A tyrosine lies on a beta strand of this binding site, its ring offering a surface to lean on and its hydroxyl a partner for hydrogen bonds. It belongs to a right-handed beta helix domain-containing protein from Bacillota, the target of the nanobody (VHH) designs below. All structures and outcomes here are computer predictions, and none has been checked by experiment.

The target sequence: MAVINVTPQMDITALIASNNVNEGDILLLEEGIYFQAVNVSKNYIRIIAKGPGVILYGKGTLSAAFTLSDVTGVAIEGIKIRHYSNNGILIESGSGNRIIDNKINNMISDGIAVVSSSGNLVWKK

The starting nanobody: QVQLVESGGGLVQAGGSLRLSCAASGSNGRFLLSGWYRQAPGKQRELVAAITRDGRIHYADSVKGRFTLSRDNAKNTVYLQMNSLKPEDTAVYYCNVDNGDEYWGQGTQVTVSS

Structure prediction before any mutation:
């Protein structure tokens, strides 16, 4: 298990897919604004905000801040998510993912969608 | 608690200009994001322009080259200079700021007549 510091300039989707990130690793997001739609492609990755100023910003054009497709045991914790056109967090297939203590403000819709998936924990406090 | 006061809206002929202002109070002005959205009748609210604390600015394609977002940190105020206005720019314009908590203004009407 490694803790990897992530800055807004780093491509999180590519980082997760790389051989620098292994299952069980923690991505610790530094404060700042991330203009990204993140696809999580590995199981057991924890993506955690380092502080209250971690914002993923969709600018009204990006579809979802996080898409969890066919993954298990992924955690998304303590992140502010703003103005994605569809979802803040989309879970498609997979199981056992944990969505904890995020603050999602989309302009139109609710922030979390779960499609063809079960056994996920969502705790918005 | 952050309070936002928008001003500068109104009626203008096509080709004209307006400058919108959004003054924030009740905070130290450490906004991570500041900007403007707009909503025309019967349409969804859309991003017009946003500026990050470190100065990165994004404009909607429909306003690039005509609108300029700027910021006066001493006054805790953001400005939207709107030039070459078109009837399609008619909307309620909303100020939006975020310091980890999100805040919206009440909106100011901009009407562009042909």
């Amino acid at each position: 298990m490694a803790v990897i510091n992530v800055t807004p300039q780093m491509d999180i989707t590519a980082l997760i897919a790389s051989n620098n990130v292994n299952e069980g690793d923690i991505l610790l997001l530094e404060e700042g604004i991330y203009f990204q739609a993140v696809n999580v492609s590995k199981n057991y990755i924890r993506i955690i905000a380092k502080g209250p100023g971690v914002i993923l910003y969709g600018k009204g054009t990006l579809s979802a801040a996080f898409t969890l497709s066919d993954v298990t045991g992924v955690a998304i914790e303590g992140i502010k998510i703003r103005h994605y056109s569809n979802n803040g967090i989309l879970i498609e297939s997979g199981s056992g993912n944990r969505i904890i203590d995020n603050k999602i403000n989309n302009m139109i819709s609710d922030g979390i969608a779960v499609v063809s998936s079960s056994g996920n924990l969502v705790w918005k406090k | 608690q952050v309070q936002l006061v928008e001003s500068g809206g109104g009626l203008v002929q096509a080709g004209g200009s307006l400058r919108l202002s959004c003054a924030a109070s009740g905070s130290n002005g450490r906004f991570l994001l500041s900007g403007w959205y707009r909503q025309a009748p019967g349409k969804q609210r859309e991003l017009v322009a946003a500026i990050t604390r470190d100065g990165r600015i994004h404009y909607a394609d429909s306003v690039k080259g005509r609108f300029t977002l700027s910021r006066d940190n001493a006054k805790n105020t953001v400005y939207l200079q709107m030039n070459s206005l078109k009837p399609e720019d008619t909307a309620v314009y909303y100020c939006n700021v975020d310091n980890g908590d999100e805040y919206w203004g009440q909106g100011t009407q901009v009407t562009v007549s042909s």

Numbering runs sequentially along each chain rather than by an antibody scheme. The tyrosine is target Y57, and nanobody residues L33, Y37 and A50 gather around it. The target also presents hydrophobic I33, F35 and I55, and positively charged K59, R82 and K103. Each variant is made from, and compared with, the best design so far, called the parent. Mutations are always in the nanobody.

## Proline at 50

What does A50P do in CDR2, where the alanine rests against target Y57? The variant ranks lower than the parent. Proline still meets Y57, and nanobody H58 picks up target F35, so the cost may lie in proline's constraint on the backbone.

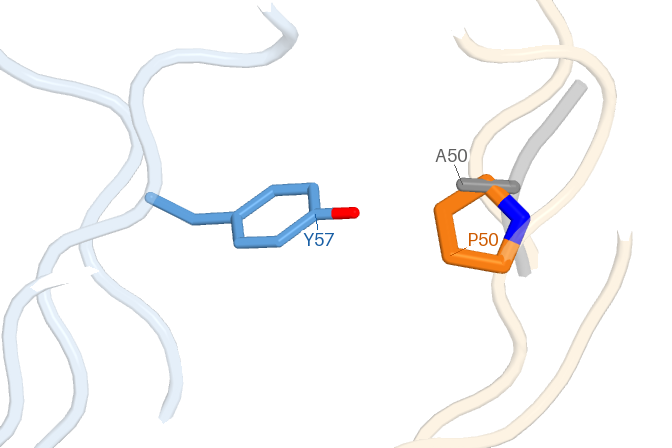
A50P beside target Y57, with the old side chain in gray, the new one in orange and target residues in blue. In every panel, a dashed line is a polar contact in that particular model; the discussion ignores those that don't recur across predictions.

## Aspartate at 50

How does A50D fare, putting a charge in place of the same alanine beside target Y57? It scores far below the parent, and the nanobody can no longer be placed with confidence. Burying a carboxylate against an aromatic ring is probably costly.

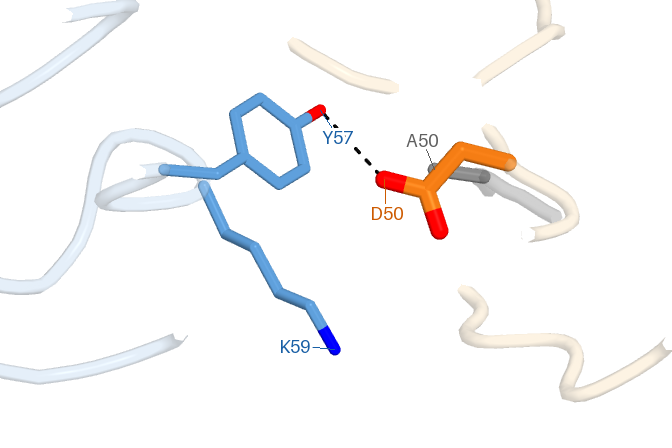
A50D with target Y57 and K59.

## Threonine at 99

Does N99T matter, given that this CDR3 asparagine has no steady contact with the target? The variant ranks higher and becomes the parent. Threonine finds no steady partner either, and nanobody R56 loses touch with target F35, so the contacts don't explain the gain.

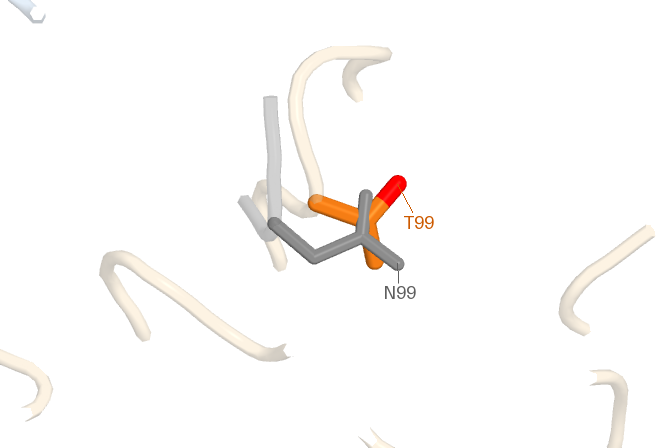
N99T, with no target residue near enough to draw.

## Positions 30, 52 and 56

What happens when R30N, T52V and R56A come together? In the parent, R30 grazes target P52, T52 lies against target I33 and F35, and R56 hydrogen-bonds to the backbone of I33.

The combination scores below the parent. Valine keeps threonine's contacts, but N30 and A56 have no steady ones, and nanobody D98 slips off target I55. A new salt bridge joins nanobody R53 to target E31. The lost backbone bond is a plausible cause, though the mutations can't be separated.

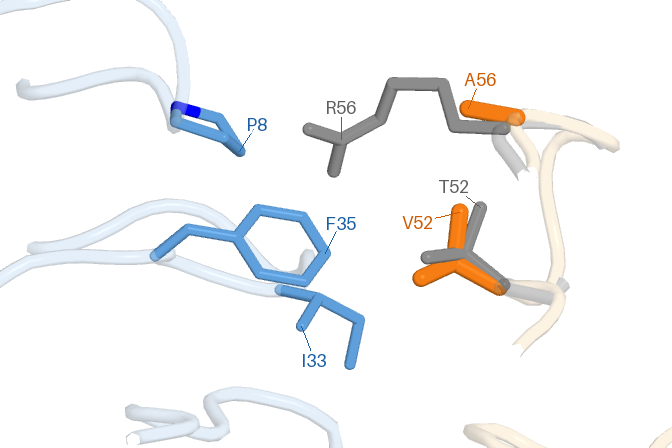
T52V and R56A with target P8, I33 and F35.

## Positions 56, 98 and 101

How about R56M, D98E and D101R? R56 bonds to the backbone of target I33, while in CDR3, D98 touches target I55 and forms a salt bridge with target R82, and D101 pairs with target K103.

This variant ranks lower. E98 preserves the aspartate's contacts, but M56 trades the hydrogen bond for contact with target F35, and R101 gives up K103 and only brushes R82. Either lost polar interaction could contribute.

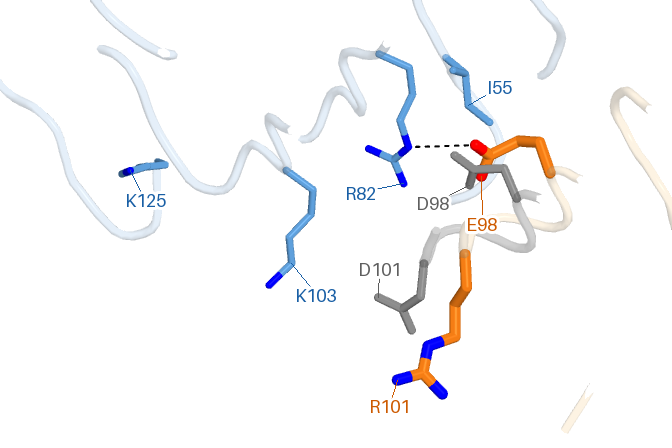
D98E and D101R with target I55, R82, K103 and K125.

## Tyrosine at 58

What comes of H58Y, which enlarges a CDR2 ring lying against target K59? The design scores far below the parent. Tyrosine still reaches K59, but target Y57 now meets nanobody L47 instead of A50. The larger ring may shift its neighbors, although such modest changes hardly explain so large a drop.

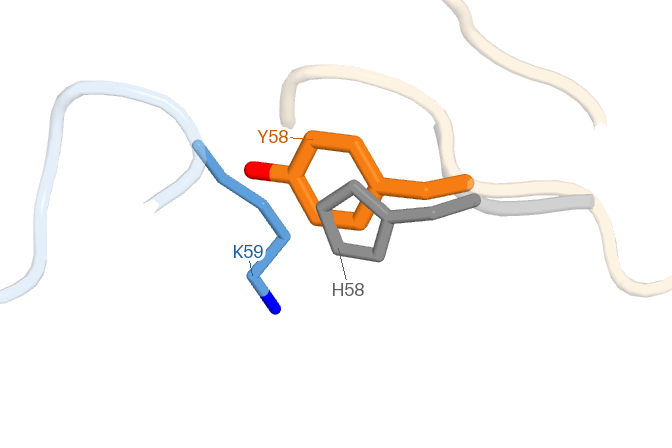
H58Y beside target K59.

## Tryptophan at 56

What if R56W alone replaces the arginine bonded to the backbone of target I33? It ranks far lower, and no reliable binding arrangement emerges. A bulky, rigid indole probably cannot reach that backbone the way a slender, flexible arginine does.

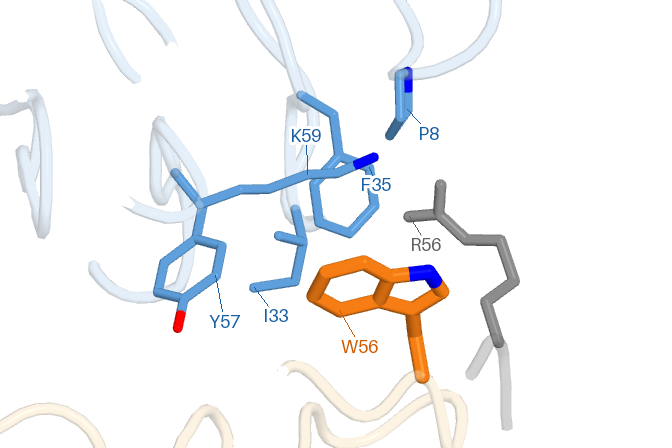
R56W with target P8, I33, F35, Y57 and K59.

## Positions 32, 98 and 100

Where do L32M, D98R and G100A lead? L32, in CDR1, sits against target G53 and I55. D98 touches I55 and pairs with target R82, which also hydrogen-bonds to the backbone of nanobody G100.

The variant scores far below the parent, its placement too uncertain to read contacts from. An arginine facing R82 would turn attraction into repulsion, making D98R a natural suspect, but the other mutations may share the blame.

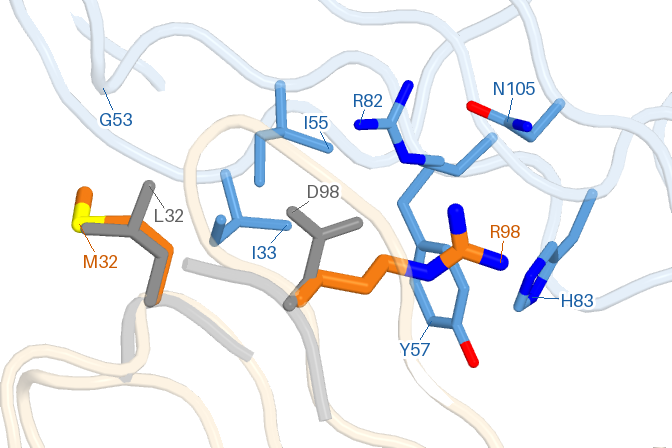
D98R and L32M, laid onto the parent's pose, among target residues including G53, I55 and R82.

## Glutamate at 98

What does D98E do by itself, lengthening the acid that meets target I55 and R82? It ranks about level with the parent, which stays in place. Glutamate keeps both the I55 contact and the salt bridge, while nearby contacts reshuffle. The position appears to accept either length of acid.

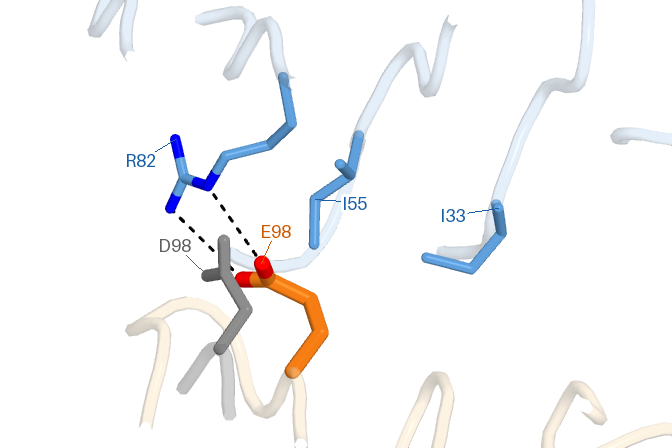
D98E with target I33, I55 and R82.

## Positions 32, 34 and 98

And if D98E arrives with L32Y and S34M? The parent's L32 touches target G53 and I55, its S34 has no steady contact, and its D98 engages target I55 and R82.

This variant scores above the parent, and all three mutations carry forward. Y32 keeps leucine's contacts, spreads across target E31, G32 and I33, and hydrogen-bonds to E31. E98 lies along R82 while holding the salt bridge. New hydrogen bonds link nanobody N96 to target Y57 and the backbone of nanobody G100 to target K80, though nanobody A50 leaves Y57. Tyrosine's broad ring and polar tip offer a likely explanation, but its effect isn't isolated.

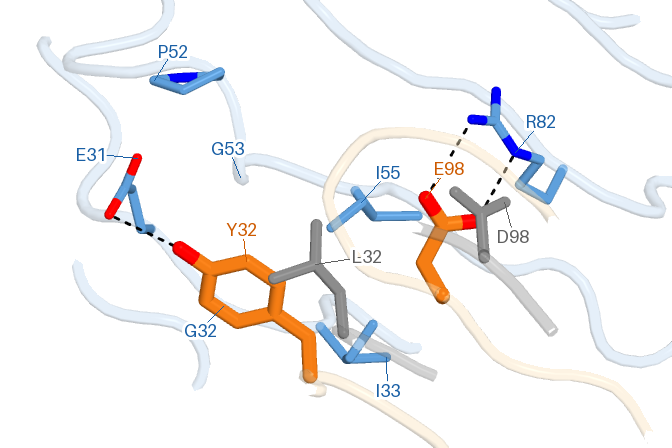
L32Y and D98E with target E31, G32, I33, P52, G53, I55 and R82.

## Leucine at 101

How much changes when D101L removes the acid paired with target K103? The variant scores about the same, and the parent is kept. Leucine only skims target R82, and the bond from nanobody G100 to target K80 disappears. The K103 salt bridge seems to add little, perhaps because water competes for both charges.

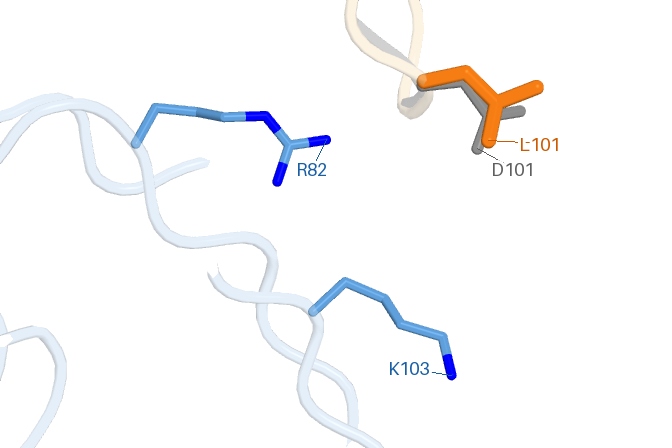
D101L with target R82 and K103.

## Histidine at 56

Can R56H stand in for the arginine that bonds to the backbone of target I33? The result ranks lower than the parent. Histidine misses that bond and makes only glancing contact with target F35, while nanobody Y32 loses target E31 and I33. Although histidine can donate a hydrogen bond, it is probably too short here.

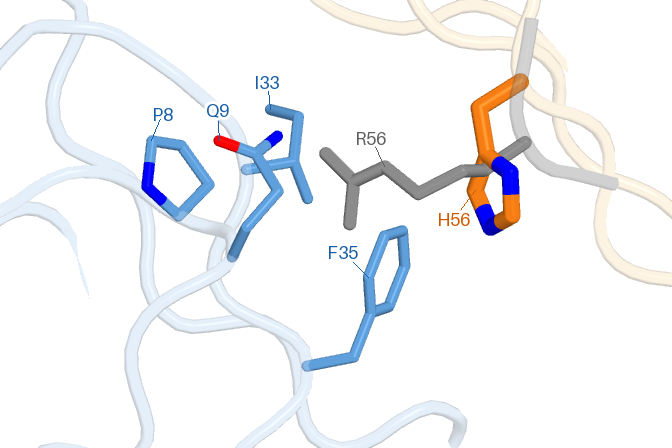
R56H with target P8, Q9, I33 and F35.

## Serine at 53

What follows from R53S, which trims a CDR2 arginine with no steady target contact? It scores above the parent and takes its place. Serine has no steady contact either, so the interface gives no direct explanation. Shedding a positive charge may help against a site rich in lysine and arginine, but that is a guess.

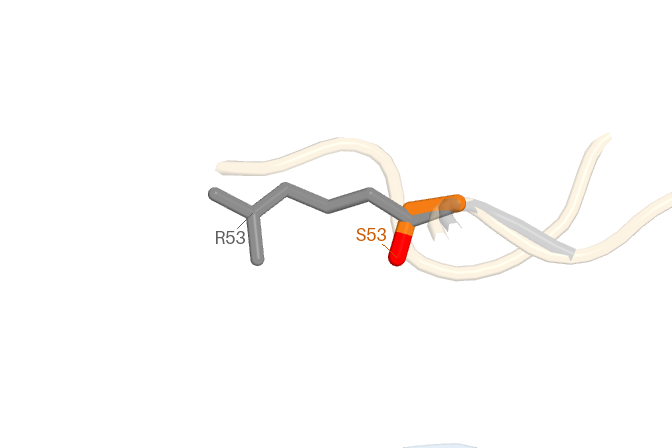
R53S, with no target residue close enough to show.

## Positions 32, 53 and 98

What happens when Y32L, S53R and E98D restore three starting residues? Y32 covers target E31, G32, I33, G53 and I55, S53 has no steady partner, and E98 lies against target I55 and R82.

The reversal ranks lower. Leucine retreats to G53 and I55, aspartate keeps the salt bridge, and R53 remains unpartnered. Hydrogen bonds from nanobody D54 to target Q9 and nanobody N96 to target Y57 vanish. Since M34 is still present, it apparently cannot sustain the earlier gains alone.

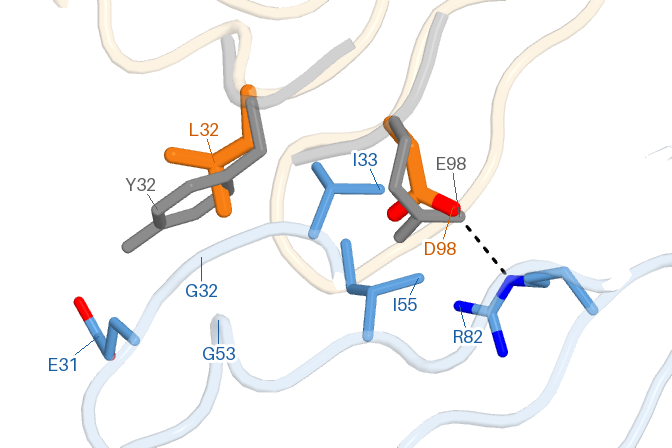
Y32L and E98D with target E31, G32, I33, G53, I55 and R82.

## Isoleucine at 33

Does L33I, a swap between isomers, make a difference where leucine nestles among target I33, F35 and Y57? The variant scores far below the parent. Isoleucine retains only Y57, and neighboring nanobody Y32 loses target E31 and G32. Branching closer to the backbone probably spoils the fit and displaces this part of CDR1.

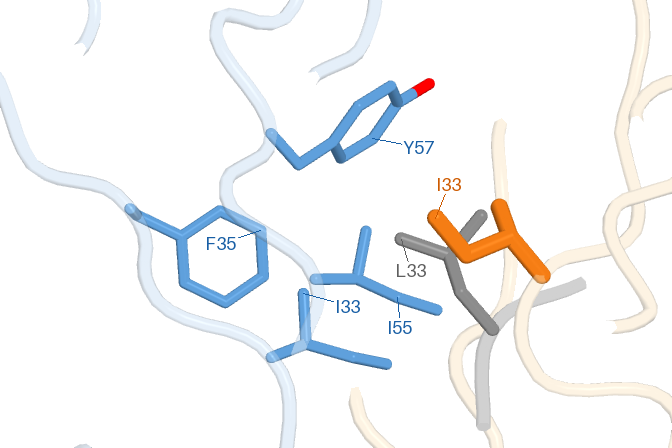
L33I with target I33, F35, I55 and Y57.

## Positions 32, 56 and 100

How do Y32H, R56G and G100A fare together? In the parent, Y32 hydrogen-bonds to target E31, R56 to the backbone of target I33, and the G100 backbone to target K80 and R82.

They rank far lower, with no dependable placement on the target. Disturbing all three CDRs at once may remove too much support, and no single mutation can be blamed.

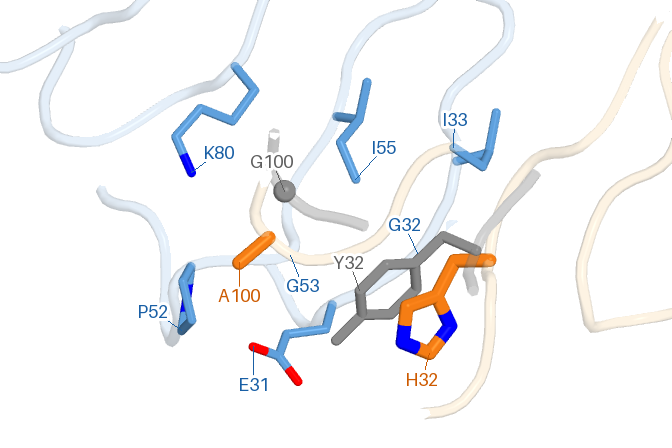
Y32H and G100A, laid onto the parent's pose, among target residues including E31, I33, I55 and K80.

## Proline at 32

What does Y32P do in place of the tyrosine that spans target E31, G32, I33, G53 and I55? It scores far below the parent. The nanobody adopts a different pose, with proline against target E31 and P52. Losing the aromatic ring and constraining the loop probably both contribute.

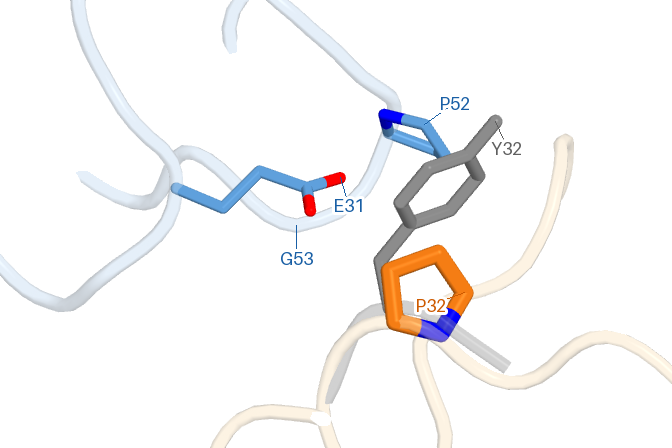
Y32P with target E31, P52 and G53, the parent laid onto the new pose.

## The resulting design

The best design is the parent established by R53S. It carries L32Y, S34M, R53S, D98E and N99T, ranks far higher than the start, and has a confidently predicted interface.

Its sequence: QVQLVESGGGLVQAGGSLRLSCAASGSNGRFYLMGWYRQAPGKQRELVAAITSDGRIHYADSVKGRFTLSRDNAKNTVYLQMNSLKPEDTAVYYCNVETGDEYWGQGTQVTVSS

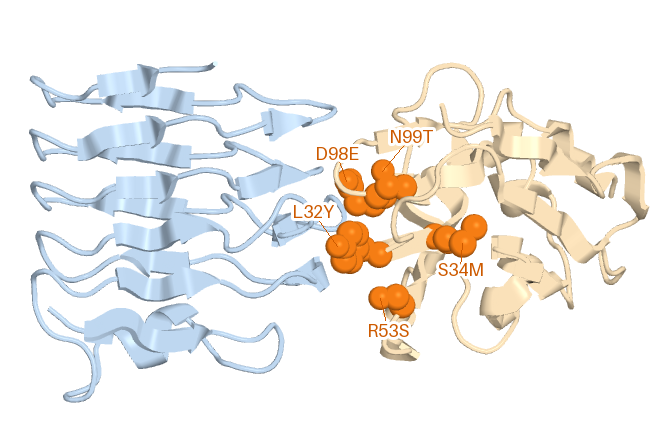
The final complex, with the target in pale blue, the nanobody in pale orange and side chains that differ from the start as orange spheres.

## What this target wants

The predictions favor a closely fitted CDR1. At nanobody position 32, that means a tyrosine covering the target from E31 across to I55, and at 33, a leucine against target I33, F35 and Y57. In CDR2 they favor arginine at 56, with the reach to bond to the backbone of target I33. Every variant replacing it ranks lower. Alanine at 50 and histidine at 58 also beat the alternatives tried.

In CDR3, the preferred arrangement is an acid of either length at 98 facing target R82, with glycine at 100 offering its backbone, although that glycine is never changed alone. The acid at 101 looks dispensable. Nanobody Y37 and N96 hydrogen-bond to target Y57, and nanobody E102 and W104 meet target H83, but their importance is untested. Threonine at 99 and serine at 53 are favored despite lacking steady target contacts.

The predictions argue against proline at nanobody positions 32 or 50, aspartate at 50, tryptophan at 56 and probably a positive charge at 98. Even mild-looking swaps such as L33I and H58Y are costly, suggesting that this site cares about a side chain's exact shape as well as its chemistry.